# Designing a Binder for Acetate Kinase: Notes on One Interface

Target, bacterial acetate kinase: MKILVLNAGSSSLKYSLFSGADSHLIIHGLIDHIILPSSKAYTEALGNVEKTLQKKGLITHLGDCDAIGHRVVHGGELFHQAVTINDKTLADIKSVSQLAPLHNPFNLVPIEMIHSHYPDLKQVAVFDTAFHQSMPEKAYRYALPNALYEEHQIRRYGFHGSSHQYIAKRMATRLEKPLSQLNIISMHLGNGASVCAIQNGQSIDTSMGFTPLEGLIMGTRSGDIDPAIPVYLMEKLGYSTQEVDDLLNHQSGLMGLTEHSDMQAVLSLAQQGNSHAQLAVEMFIYRLIKTVGGYLSMMPTVDALVFTGGIGEHSAEIRQKTIHGFSPLFGLALDSSANRAPTLEQDISASDSAIACWVIPTDEEWEIAQQTLQRLT

Starting binder, a 69-residue minibinder: SDAELNEEISKALAKDTISKEEFLNYAASKYKNGNVTYTFLKILGDYLIKLSPKESTKFLDKLYDEVKQ

Co-folded model of the target and the binder:
């Protein structure tokens, strides 16, 4: 079984080829020079991917793949799981694409191209939002007039669903526990960042909301702010709606506080005594702790807190500051040797920690491959 | 200005008062001048969601031909 996973943006195509029932990664790559996301441009890009795979003896042509798995950002309320691509599911994906106009239209381009050129090749869409469709209404509704939800689908959706779902599966395996009995808090900390409360293997709350802007402080995204601030910027400071949107999504977060979006750069500046970088790290940790603490207050049991994503996986300093920043009431403690140099998937908590703390590298592409494989059967 | 044009196009999209040819010329100009911003990509996405998947593909291919020439 060969599964090719594609992640198409407005200017790039990421690909990964997996083999076998356990989805062993054979090769991955990135084509980052796609000027314009057209069917013609993706035909050229996939031609280059095909040539690369042919030269390595992995395929004769793309049709030799048993299926293609696609990352699609937004599934709305229609998609609670991965779906096989056909004319109906394409129309359904389009019907929710107004919720992610920056992403979904571009995710669909290679799907339609392959649907046209390789009509017998199975395709599966896997949605960033699908894992979070199990959230109860109290978690996903905003305290806005009901018509905004009922008529415009304004609600919390959540993102990073493949990452959080992968982490849940890995933690269930590591704890030798059925997924249906697993209770964890997953912290996906990268350039985008979100926390997910997982109860009995299902998402019950997550920090990203209507868009990925809400929640944690991120590389360029503000996360939570007082909703009066956008109104103030427009009414008093003359900002347009487009300028506010760009400010909050691309000029804020770590970038807005330090002029750097990369946490390793921010940590280096903080270690050198830069007061803006020191404050940015403190704010990042503070927001993260408030979010996790809120979820802990609502969960009857928690088997583990899990750090993942680029920052979560690679920054011992962020992991340490996070765990040590919690009130002693939570009884959290790290094993400093394990935290400094964790193996691939490792418990980094001290033996007397009230809740286990883990580092698990996430693998969204592997999760997409597995869900694609499951749809073949 | 570029910001004013983006705002005018966005308003025209909301009112369905922009033709396919007018939008194609606007988008082609953005790519040809190296002015593919976050704001433009969002406007492009808003346009594409008004089209069927097949129509979107056709438009993007026509745009590609216009830009690549």
């Amino acid at each position: 079984m060969k599964i090719l996973v594609l992640n198409a943006g407005s200017s790039s195509l990421k690909y990964s080829l997996f083999s076998g029932a356990d989805s062993h990664l054979i090769i991955h790559g990135l084509i980052d020079h796609i000027i314009l996301p057209s069917s013609k441009a993706y035909t050229e890009a996939l031609g280059n991917v095909e040539k690369t795979l042919q030269k390595k003896g992995l395929i004769t042509h793309l049709g030799d793949c048993d299926a293609i798995g696609h990352r699609v950002v937004h599934g709305g309320e229609l998609f609670h799981q991965a779906v096989t691509i056909n004319d109906k599911t394409l129309a359904d994906i389009k019907s929710v694409s107004q919720l992610a106009p920056l992403h979904n239209p571009f995710n669909l381009v290679p799907i339609e191209m392959i649907h046209s050129h390789y009509p017998d090749l199975k395709q599966v869409a896997v949605f960033d939002t699908a894992f979070h469709q199990s959230m109860p209404e109290k978690a996903y509704r905003y305290a806005l007039p009901n018509a905004l939800y009922e008529e415009h689908q304004i609600r919390r959706y959540g993102f990073h669903g493949s990452s959080h779902q992968y982490i849940a599966k890995r933690m269930a395996t590591r704890l030798e526990k059925p997924l249906s009995q697993l209770n964890i808090i997953s912290m996906h900390l990268g350039n985008g960042a979100s926390v997910c409360a997982i109860q009995n293997g299902q998402s019950i709350d997550t920090s990203m909301g209507f868009t990925p802007l809400e929640g944690l402080i991120m590389g360029t995204r503000s996360g939570d702010i007082d909703p009066a601030i956008p109104v103030y910027l427009m009414e008093k400071l003359g900002y347009s709606t487009q300028e506010v949107d760009d400010l909050l999504n691309h000029q804020s977060g770590l970038m807005g506080l330090t002029e750097h979006s990369d946490m390793q750069a921010v940590l280096s500046l903080a270690q050198q005594g830069n007061s803006h970088a020191q404050l940015a790290v403190e704010m990042f940790i503070y927001r993260l702790i408030k979010t996790v603490g809120g979820y802990l207050s609502m969960m009857p049991t928690v088997d583990a807190l899990v750090f993942t994503g680029g920052i979560g996986e690679h920054s011992a300093e962020i992991r340490q500051k996070t765990i040590h920043g919690f009130s002693p009431l939570f009884g959290l403690a790290l094993d400093s040797s394990a935290n400094r140099a964790p193996t691939l998937e490792q418990d980094i908590s001290a033996s007397d920690s009230a809740i286990a703390c883990w580092v698990i590298p996430t693998d969204e592409e592997w999760e997409i491959a597995q869900q694609t494989l499951q749809r073949l059967t | 200005s570029d910001a004013e044009l983006n705002e005018e196009i966005s308003k025209a999209l909301a009112k369905d008062t922009i033709s396919k040819e007018e939008f194609l010329n606007y988008a082609a100009s953005k790519y040809k001048n190296g002015n593919v911003t976050y704001t433009f990509l969002k406007i492009l996405g808003d346009y594409l969601i008004k089209l069927s998947p097949k129509e979107s593909t056709k438009f993007l291919d026509k745009l590609y031909d216009e830009v690549k020439q």

Acetate kinase transfers a phosphate group between ATP and acetate. Both the structures and the binding outcomes below were computed, by a model that scores predicted interfaces; none were measured. Residues are numbered sequentially along each chain.

The site on the target mixed greasy and charged surface. One part ran from Ile35 and Leu36 through Ser38 to Lys40, Ala41 and Glu44. A second held Lys94, Ser97, Gln98, Pro101, Leu102, Pro105 and Phe106. Ser10, Gln242, Asp245 and His250 lay at the edge.

The binder met this surface mainly with its third and fourth helices. On helix 3, Leu44 sat against the target's Phe106, Leu48 against Pro105, and Ile49 against Ser97, Gln98 and Pro105, while Lys42 formed a salt bridge with Asp245. On helix 4, Leu63 and Tyr64 covered the target's Leu36, Asp61 hydrogen-bonded to the backbone of Ser39 and Lys40, and Asp65 paired its charge with Lys40. Tyr31, on helix 2, also touched Leu36.

Each step below made two mutations in the parent, the best design so far.

## 1. Leucine 41 to methionine, lysine 42 to phenylalanine

The variant with leucine 41 to methionine and lysine 42 to phenylalanine probably bound the target worse, by the model's prediction, so the starting design remained the parent.

Both positions are on helix 3. In the parent, the binder's Leu41 packed against the target's Ser10, while Lys42 lay on Pro101 and formed a salt bridge with Asp245. Met41 turned to Phe106 instead. Phe42 kept Pro101 and added Leu102, but it could not replace the salt bridge. An uncharged side chain leaves the target's Asp245 without its partner, which may explain the result, though the two mutations were not separated.

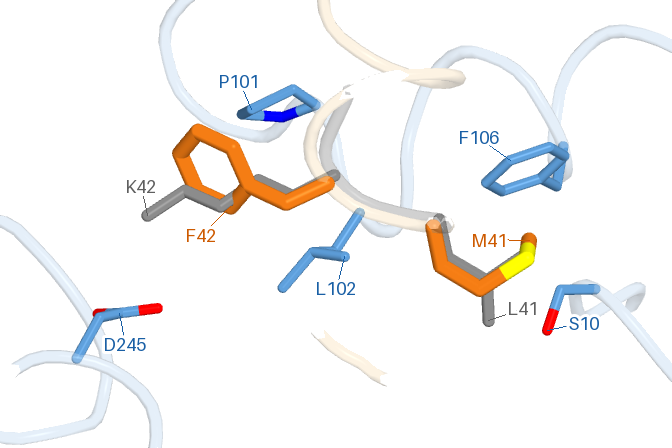
Close-up of leucine 41 to methionine and lysine 42 to phenylalanine, with the old side chains in gray, the new ones in orange, and the target's Ser10, Pro101, Leu102, Phe106 and Asp245 in blue. These views use one predicted model apiece and draw its polar contacts as dashes; only those that persist from model to model count as bonds in the text.

## 2. Serine 19 to threonine, aspartate 46 to leucine

On the matter of serine 19 to threonine with aspartate 46 to leucine, binding was predicted to improve. This variant became the new parent.

Residue 19 is in a loop and had no steady contact with the target before or after. Residue 46 is on helix 3, where Asp46 had only grazed the target's Pro101. Leu46 settled firmly against it, perhaps because the larger side chain reached further. Elsewhere, the binder's Pro53 gained contact with the target's Glu112, while Tyr38 lost its contacts with Asp245, including a hydrogen bond. The contacts point to position 46, but the pair was judged together.

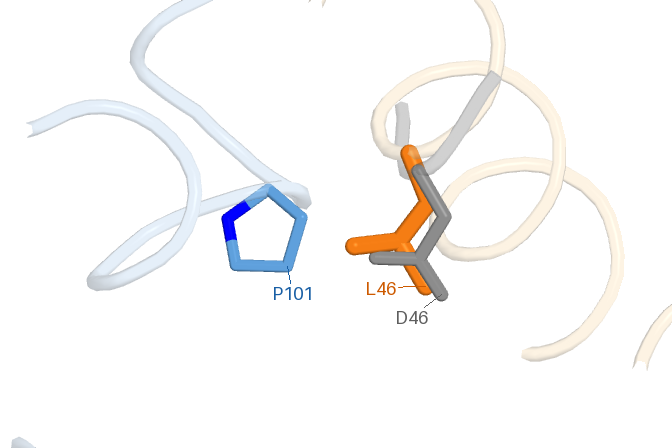
Close-up of aspartate 46 to leucine beside the target's Pro101.

## 3. Glycine 45 to valine, leucine 48 to tyrosine

The variant carrying glycine 45 to valine and leucine 48 to tyrosine was predicted to engage the target far less strongly than the parent did, and the parent was kept.

Both residues are on helix 3. Gly45 had lightly touched the target's Pro101, Pro105 and Phe106, and Leu48 had packed on Pro105. The model did not settle on a reliable placement for the variant, so its new contacts cannot be read. Both new side chains are bulkier than the old ones, and this close-fitting stretch may have had no room for them. Which of the two mattered more is unknown.

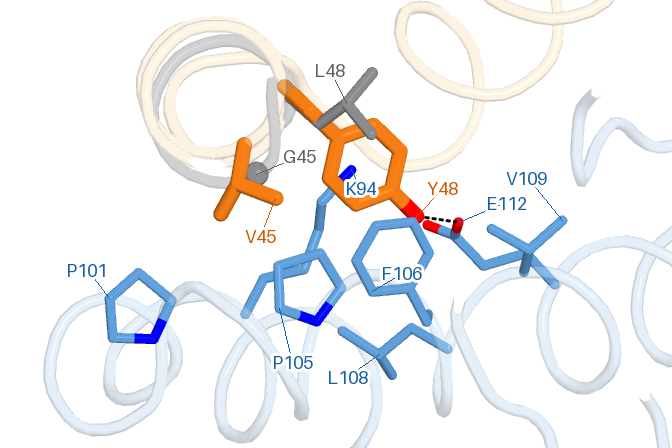
Close-up of glycine 45 to valine and leucine 48 to tyrosine, with the target's Lys94, Pro101, Pro105, Phe106, Leu108, Val109 and Glu112.

## 4. Lysine 42 to isoleucine, leucine 44 to alanine

Lysine 42 to isoleucine and leucine 44 to alanine were evaluated next, and the resulting binder was predicted to be a much looser one than the parent, which stayed in place.

In the parent, the binder's Lys42 rested on the target's Pro101 and paired with Asp245, while Leu44 filled space against Phe106. Again no dependable pose emerged, so the new contacts are unknown. Isoleucine carries no charge to offer Asp245, and alanine has little bulk to offer Phe106; either loss, or both, could be responsible.

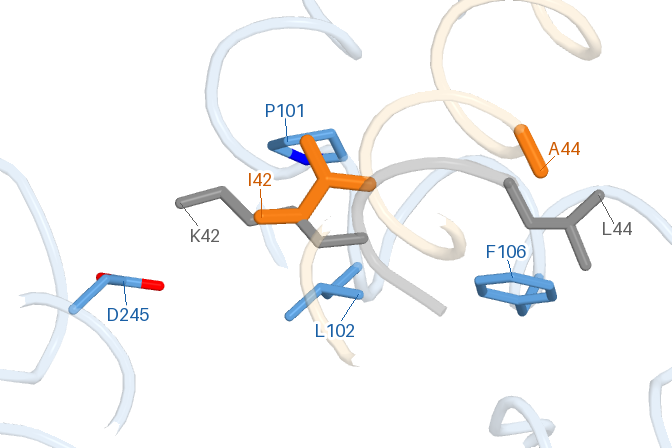
Close-up of lysine 42 to isoleucine and leucine 44 to alanine, with the target's Pro101, Leu102, Phe106 and Asp245.

## 5. Leucine 46 to glutamate, isoleucine 49 to leucine

The variant with leucine 46 to glutamate and isoleucine 49 to leucine probably bound about as well as the parent, according to the prediction. The parent was not replaced.

Both mutations are on helix 3. Glu46 still lay against the target's Pro101, as Leu46 had. Leu49 touched the same Ser97, Gln98 and Pro105 as Ile49. The binder's Tyr64 gained Ile35 and Ala41, and Pro53 lost Glu112. The near-tie may reflect side chains large enough to preserve the local contacts. It also cautions against reading step 2 as proof that position 46 must be greasy.

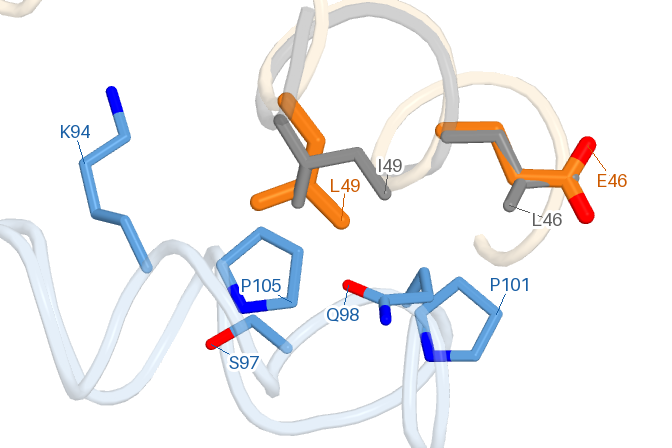
Close-up of leucine 46 to glutamate and isoleucine 49 to leucine, with the target's Lys94, Ser97, Gln98, Pro101 and Pro105.

## 6. Leucine 41 to glutamate, isoleucine 49 to leucine

On the matter of leucine 41 to glutamate with isoleucine 49 to leucine, binding was predicted to suffer, and the parent stood.

The binder's Leu41 had packed on the target's Ser10; Glu41 made a hydrogen bond to that serine instead. Leu49 kept its neighbors and added Lys94. Tyr38 regained Asp245 and touched Asp246, while Tyr64 lost Ser38. Since leucine 49 had also appeared in the near-tie of step 5, glutamate 41 is the likelier burden. Placing a charge where a nonpolar side chain had sat may cost more than one hydrogen bond returns.

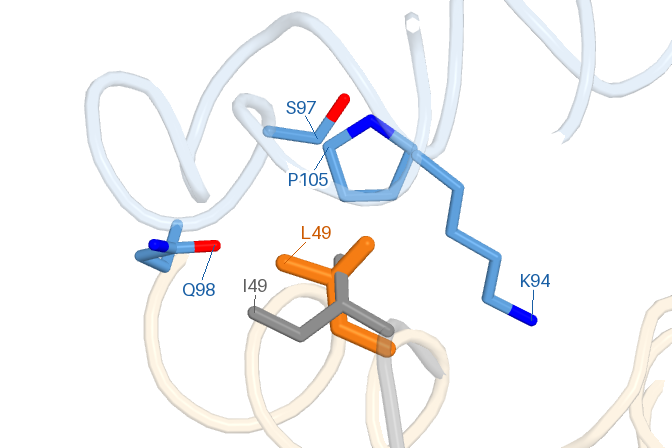
Close-up of isoleucine 49 to leucine, with the target's Lys94, Ser97, Gln98 and Pro105.

## 7. Alanine 3 to glutamate, isoleucine 49 to methionine

The variant with alanine 3 to glutamate and isoleucine 49 to methionine was predicted to engage the target less strongly than the parent did. The parent carried on.

Residue 3 is on helix 1, where Ala3 had brushed the target's Gln242. Glu3 came up against Glu243, a residue of the same charge. On helix 3, Met49 kept Ser97 and Pro105 but lost Gln98. The binder's Pro53 also lost Glu112, though Tyr64 gained Ala41. Repulsion between the two glutamates is a plausible cause, but methionine 49 may have contributed.

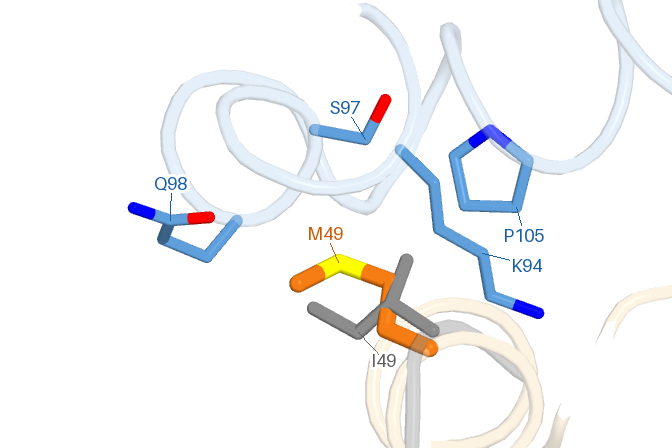
Close-up of isoleucine 49 to methionine, with the target's Lys94, Ser97, Gln98 and Pro105.

## 8. Leucine 51 to methionine, leucine 63 to alanine

Leucine 51 to methionine and leucine 63 to alanine were evaluated together, and the resulting binder was predicted to be far looser than the parent, which was retained.

Residue 51 is in the loop before helix 4. Its backbone hydrogen-bonded to the target's Lys94 before and after the change. On helix 4, Leu63 had packed on Leu36, and Ala63 scarcely reached it. The small alanine probably left part of that greasy contact empty. Small gains by the binder's Tyr31 and Tyr64 did not offset the predicted loss.

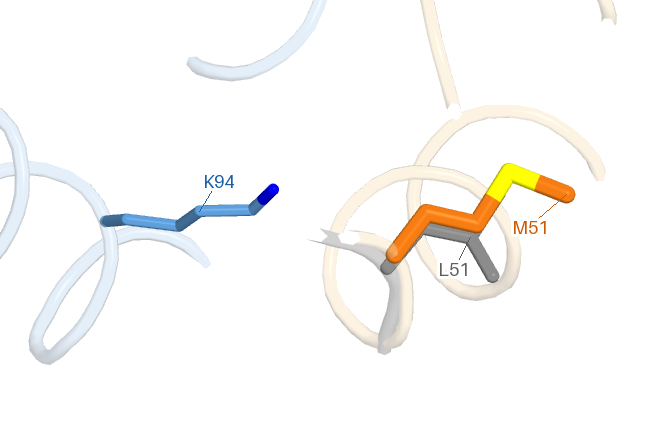
Close-up of leucine 51 to methionine beside the target's Lys94.

## 9. Tyrosine 31 to phenylalanine, tyrosine 64 to asparagine

The variant with tyrosine 31 to phenylalanine and tyrosine 64 to asparagine probably bound worse, in the model's estimate, and the parent was unchanged.

On helix 2, Phe31 kept the contact that the binder's Tyr31 had made with the target's Leu36. On helix 4, Tyr64 had covered Leu36, Ser38 and Lys40; Asn64 held the first two but lost Lys40. The smaller asparagine probably covered less of the surface. The contacts therefore point to position 64, without clearing position 31.

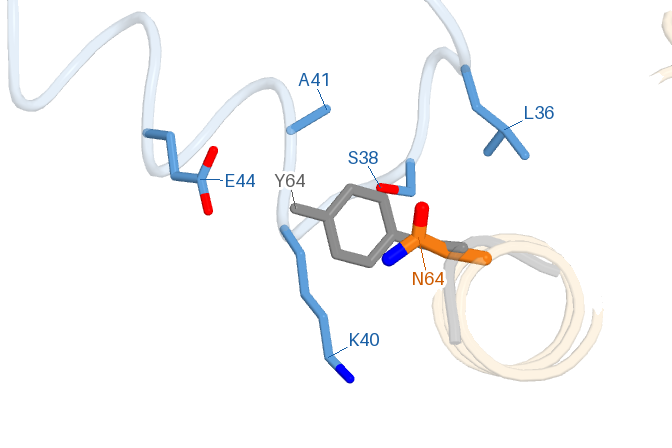
Close-up of tyrosine 64 to asparagine, with the target's Leu36, Ser38, Lys40, Ala41 and Glu44.

## 10. Leucine 44 to phenylalanine, leucine 48 to proline

On the matter of leucine 44 to phenylalanine with leucine 48 to proline, binding was predicted to suffer badly. The parent remained.

The binder's Leu44 had packed on the target's Phe106 and Leu48 on Pro105. The model gave no trustworthy placement for the variant, so what replaced those contacts is unknown. Proline fits poorly within a helix, so Pro48 may have disturbed helix 3 itself. Whether phenylalanine 44 also did harm cannot be told from this pair.

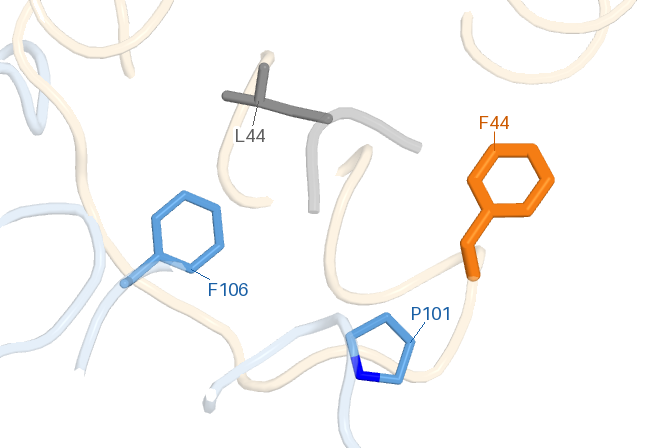
Close-up of leucine 44 to phenylalanine, with the variant laid onto the earlier design's pose, beside the target's Pro101 and Phe106.

## 11. Isoleucine 49 to leucine, proline 53 to leucine

The variant with isoleucine 49 to leucine and proline 53 to leucine was predicted to engage the target more strongly than the parent did, and it became the new parent.

Leu49 kept Ser97, Gln98 and Pro105, and its backbone hydrogen-bonded to the target's Lys94. At the start of helix 4, Pro53 had touched only Glu112, whereas Leu53 reached Leu90, Lys94 and Glu112. Leucine 49 had already featured in a near-tie, so the gain more likely came from leucine 53, whose larger side chain covered more of the target.

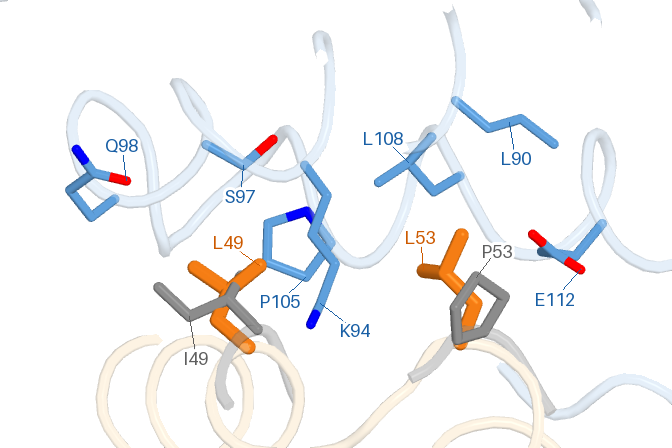
Close-up of isoleucine 49 to leucine and proline 53 to leucine, with the target's Leu90, Lys94, Ser97, Gln98, Pro105, Leu108 and Glu112.

## 12. Leucine 41 to methionine, leucine 49 to isoleucine

Leucine 41 to methionine and leucine 49 to isoleucine were evaluated next, and the resulting binder was predicted to be about as tight as the parent. The parent was kept.

Met41 exchanged the target's Ser10 for Phe106, as it had in step 1. Ile49 kept the contacts of Leu49, including the backbone hydrogen bond to Lys94, and added Pro101. Other changes ran both ways: the binder's Tyr38 gained a hydrogen bond to Asp245, while Leu53 lost Glu112. All the side chains exchanged here are nonpolar and similar in size, which may be why little changed.

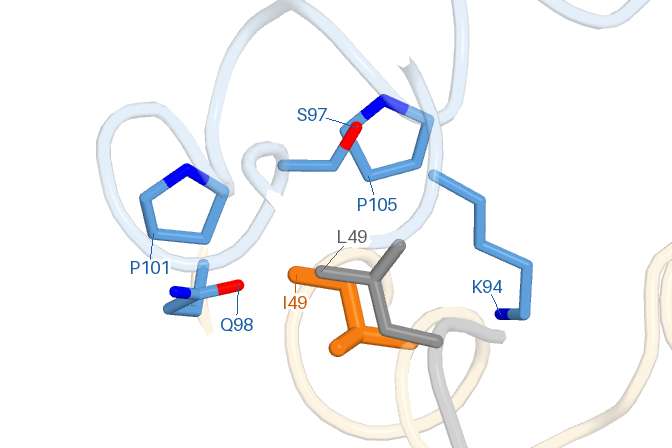
Close-up of leucine 49 to isoleucine, with the target's Lys94, Ser97, Gln98, Pro101 and Pro105.

## 13. Tyrosine 31 to valine, leucine 63 to glutamate

The variant with tyrosine 31 to valine and leucine 63 to glutamate probably bound far worse, as the model predicted, and the parent stayed.

The binder's Tyr31 had packed on the target's Ile35 and Leu36, and Leu63 on Leu36. Neither replacement held a steady contact. Val67 also lost Leu36, and the backbone of Leu49 lost its hydrogen bond to Lys94. A smaller side chain and a charged one probably suited this greasy patch poorly, but their shares cannot be separated.

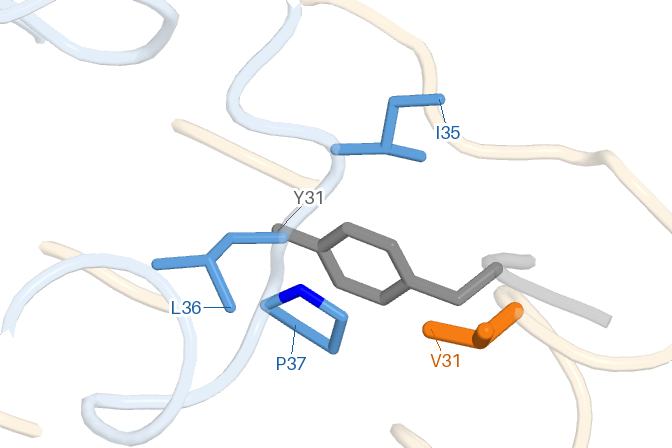
Close-up of tyrosine 31 to valine, with the target's Ile35, Leu36 and Pro37.

## 14. Leucine 24 to phenylalanine, tyrosine 38 to threonine

On the matter of leucine 24 to phenylalanine with tyrosine 38 to threonine, binding was predicted to improve, and this variant became the new parent.

Residue 24, on helix 2, had no steady contact with the target before or after. On helix 3, the binder's Tyr38 had packed on Leu102 and His250, which Thr38 only skimmed. Asp65 gained packing on Lys40, but Tyr31 lost Ile35 and Asp61 lost Ser39. These contacts do not explain the improvement, and neither mutation can be given the credit.

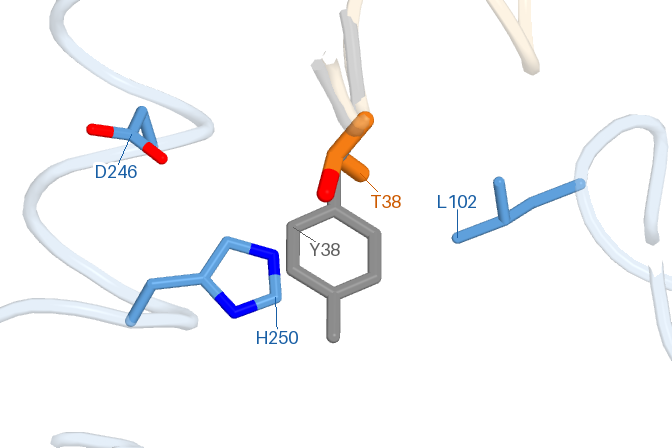
Close-up of tyrosine 38 to threonine, with the target's Leu102, Asp246 and His250.

## The final design

The last parent was the best design overall, predicted to bind far better than the starting one. It carried serine 19 to threonine, leucine 24 to phenylalanine, tyrosine 38 to threonine, aspartate 46 to leucine, isoleucine 49 to leucine and proline 53 to leucine.

Final binder: SDAELNEEISKALAKDTITKEEFFNYAASKYKNGNVTTTFLKILGLYLLKLSLKESTKFLDKLYDEVKQ

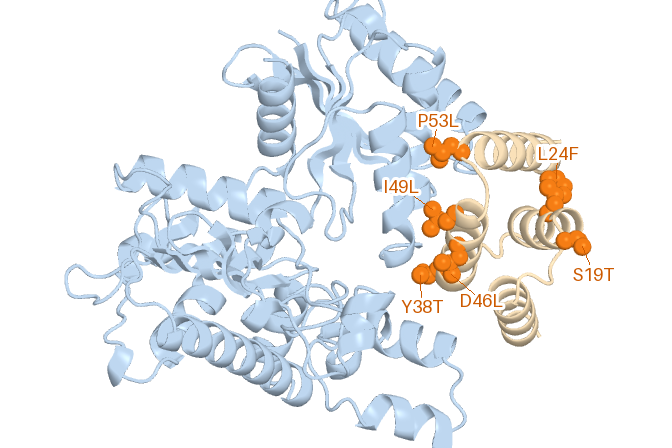
The whole final complex, with the target in pale blue, the binder in pale orange, and the side chains that differ from the start shown as orange spheres.

## What this target wants from a binder

Around the target's Leu36, the predictions favor a leucine at 63 and tyrosines at 31 and 64. Both replacements of Leu63, alanine and glutamate, came in pairs that fell far behind. The changes at 31 and 64 also came in weaker pairs, so their separate worth is less certain.

Along helix 3, they favor leucine at 44 and 48, facing Phe106 and Pro105, with glycine kept at 45. Alanine or phenylalanine at 44, tyrosine or proline at 48, and valine at 45 all appeared in much weaker variants, though always with a partner. Position 49 accepted leucine or isoleucine. Position 41 seems to want a nonpolar side chain: methionine was tolerated in one pairing, while glutamate came with a loss.

Charge belongs at particular points. The predictions favor lysine at 42, opposite the target's Asp245; both uncharged replacements came in weaker pairs. Asp61 and Asp65, near Ser39 and Lys40, were never varied, so their value is inferred from contacts alone. An acid at position 3, close to Glu243, is best avoided.

Some positions are more open. Leucine at 53 is favored for its broader reach. Position 46 took leucine or glutamate, so contact with Pro101 may matter more than polarity. Position 38 did not need its large aromatic ring, at least alongside phenylalanine 24.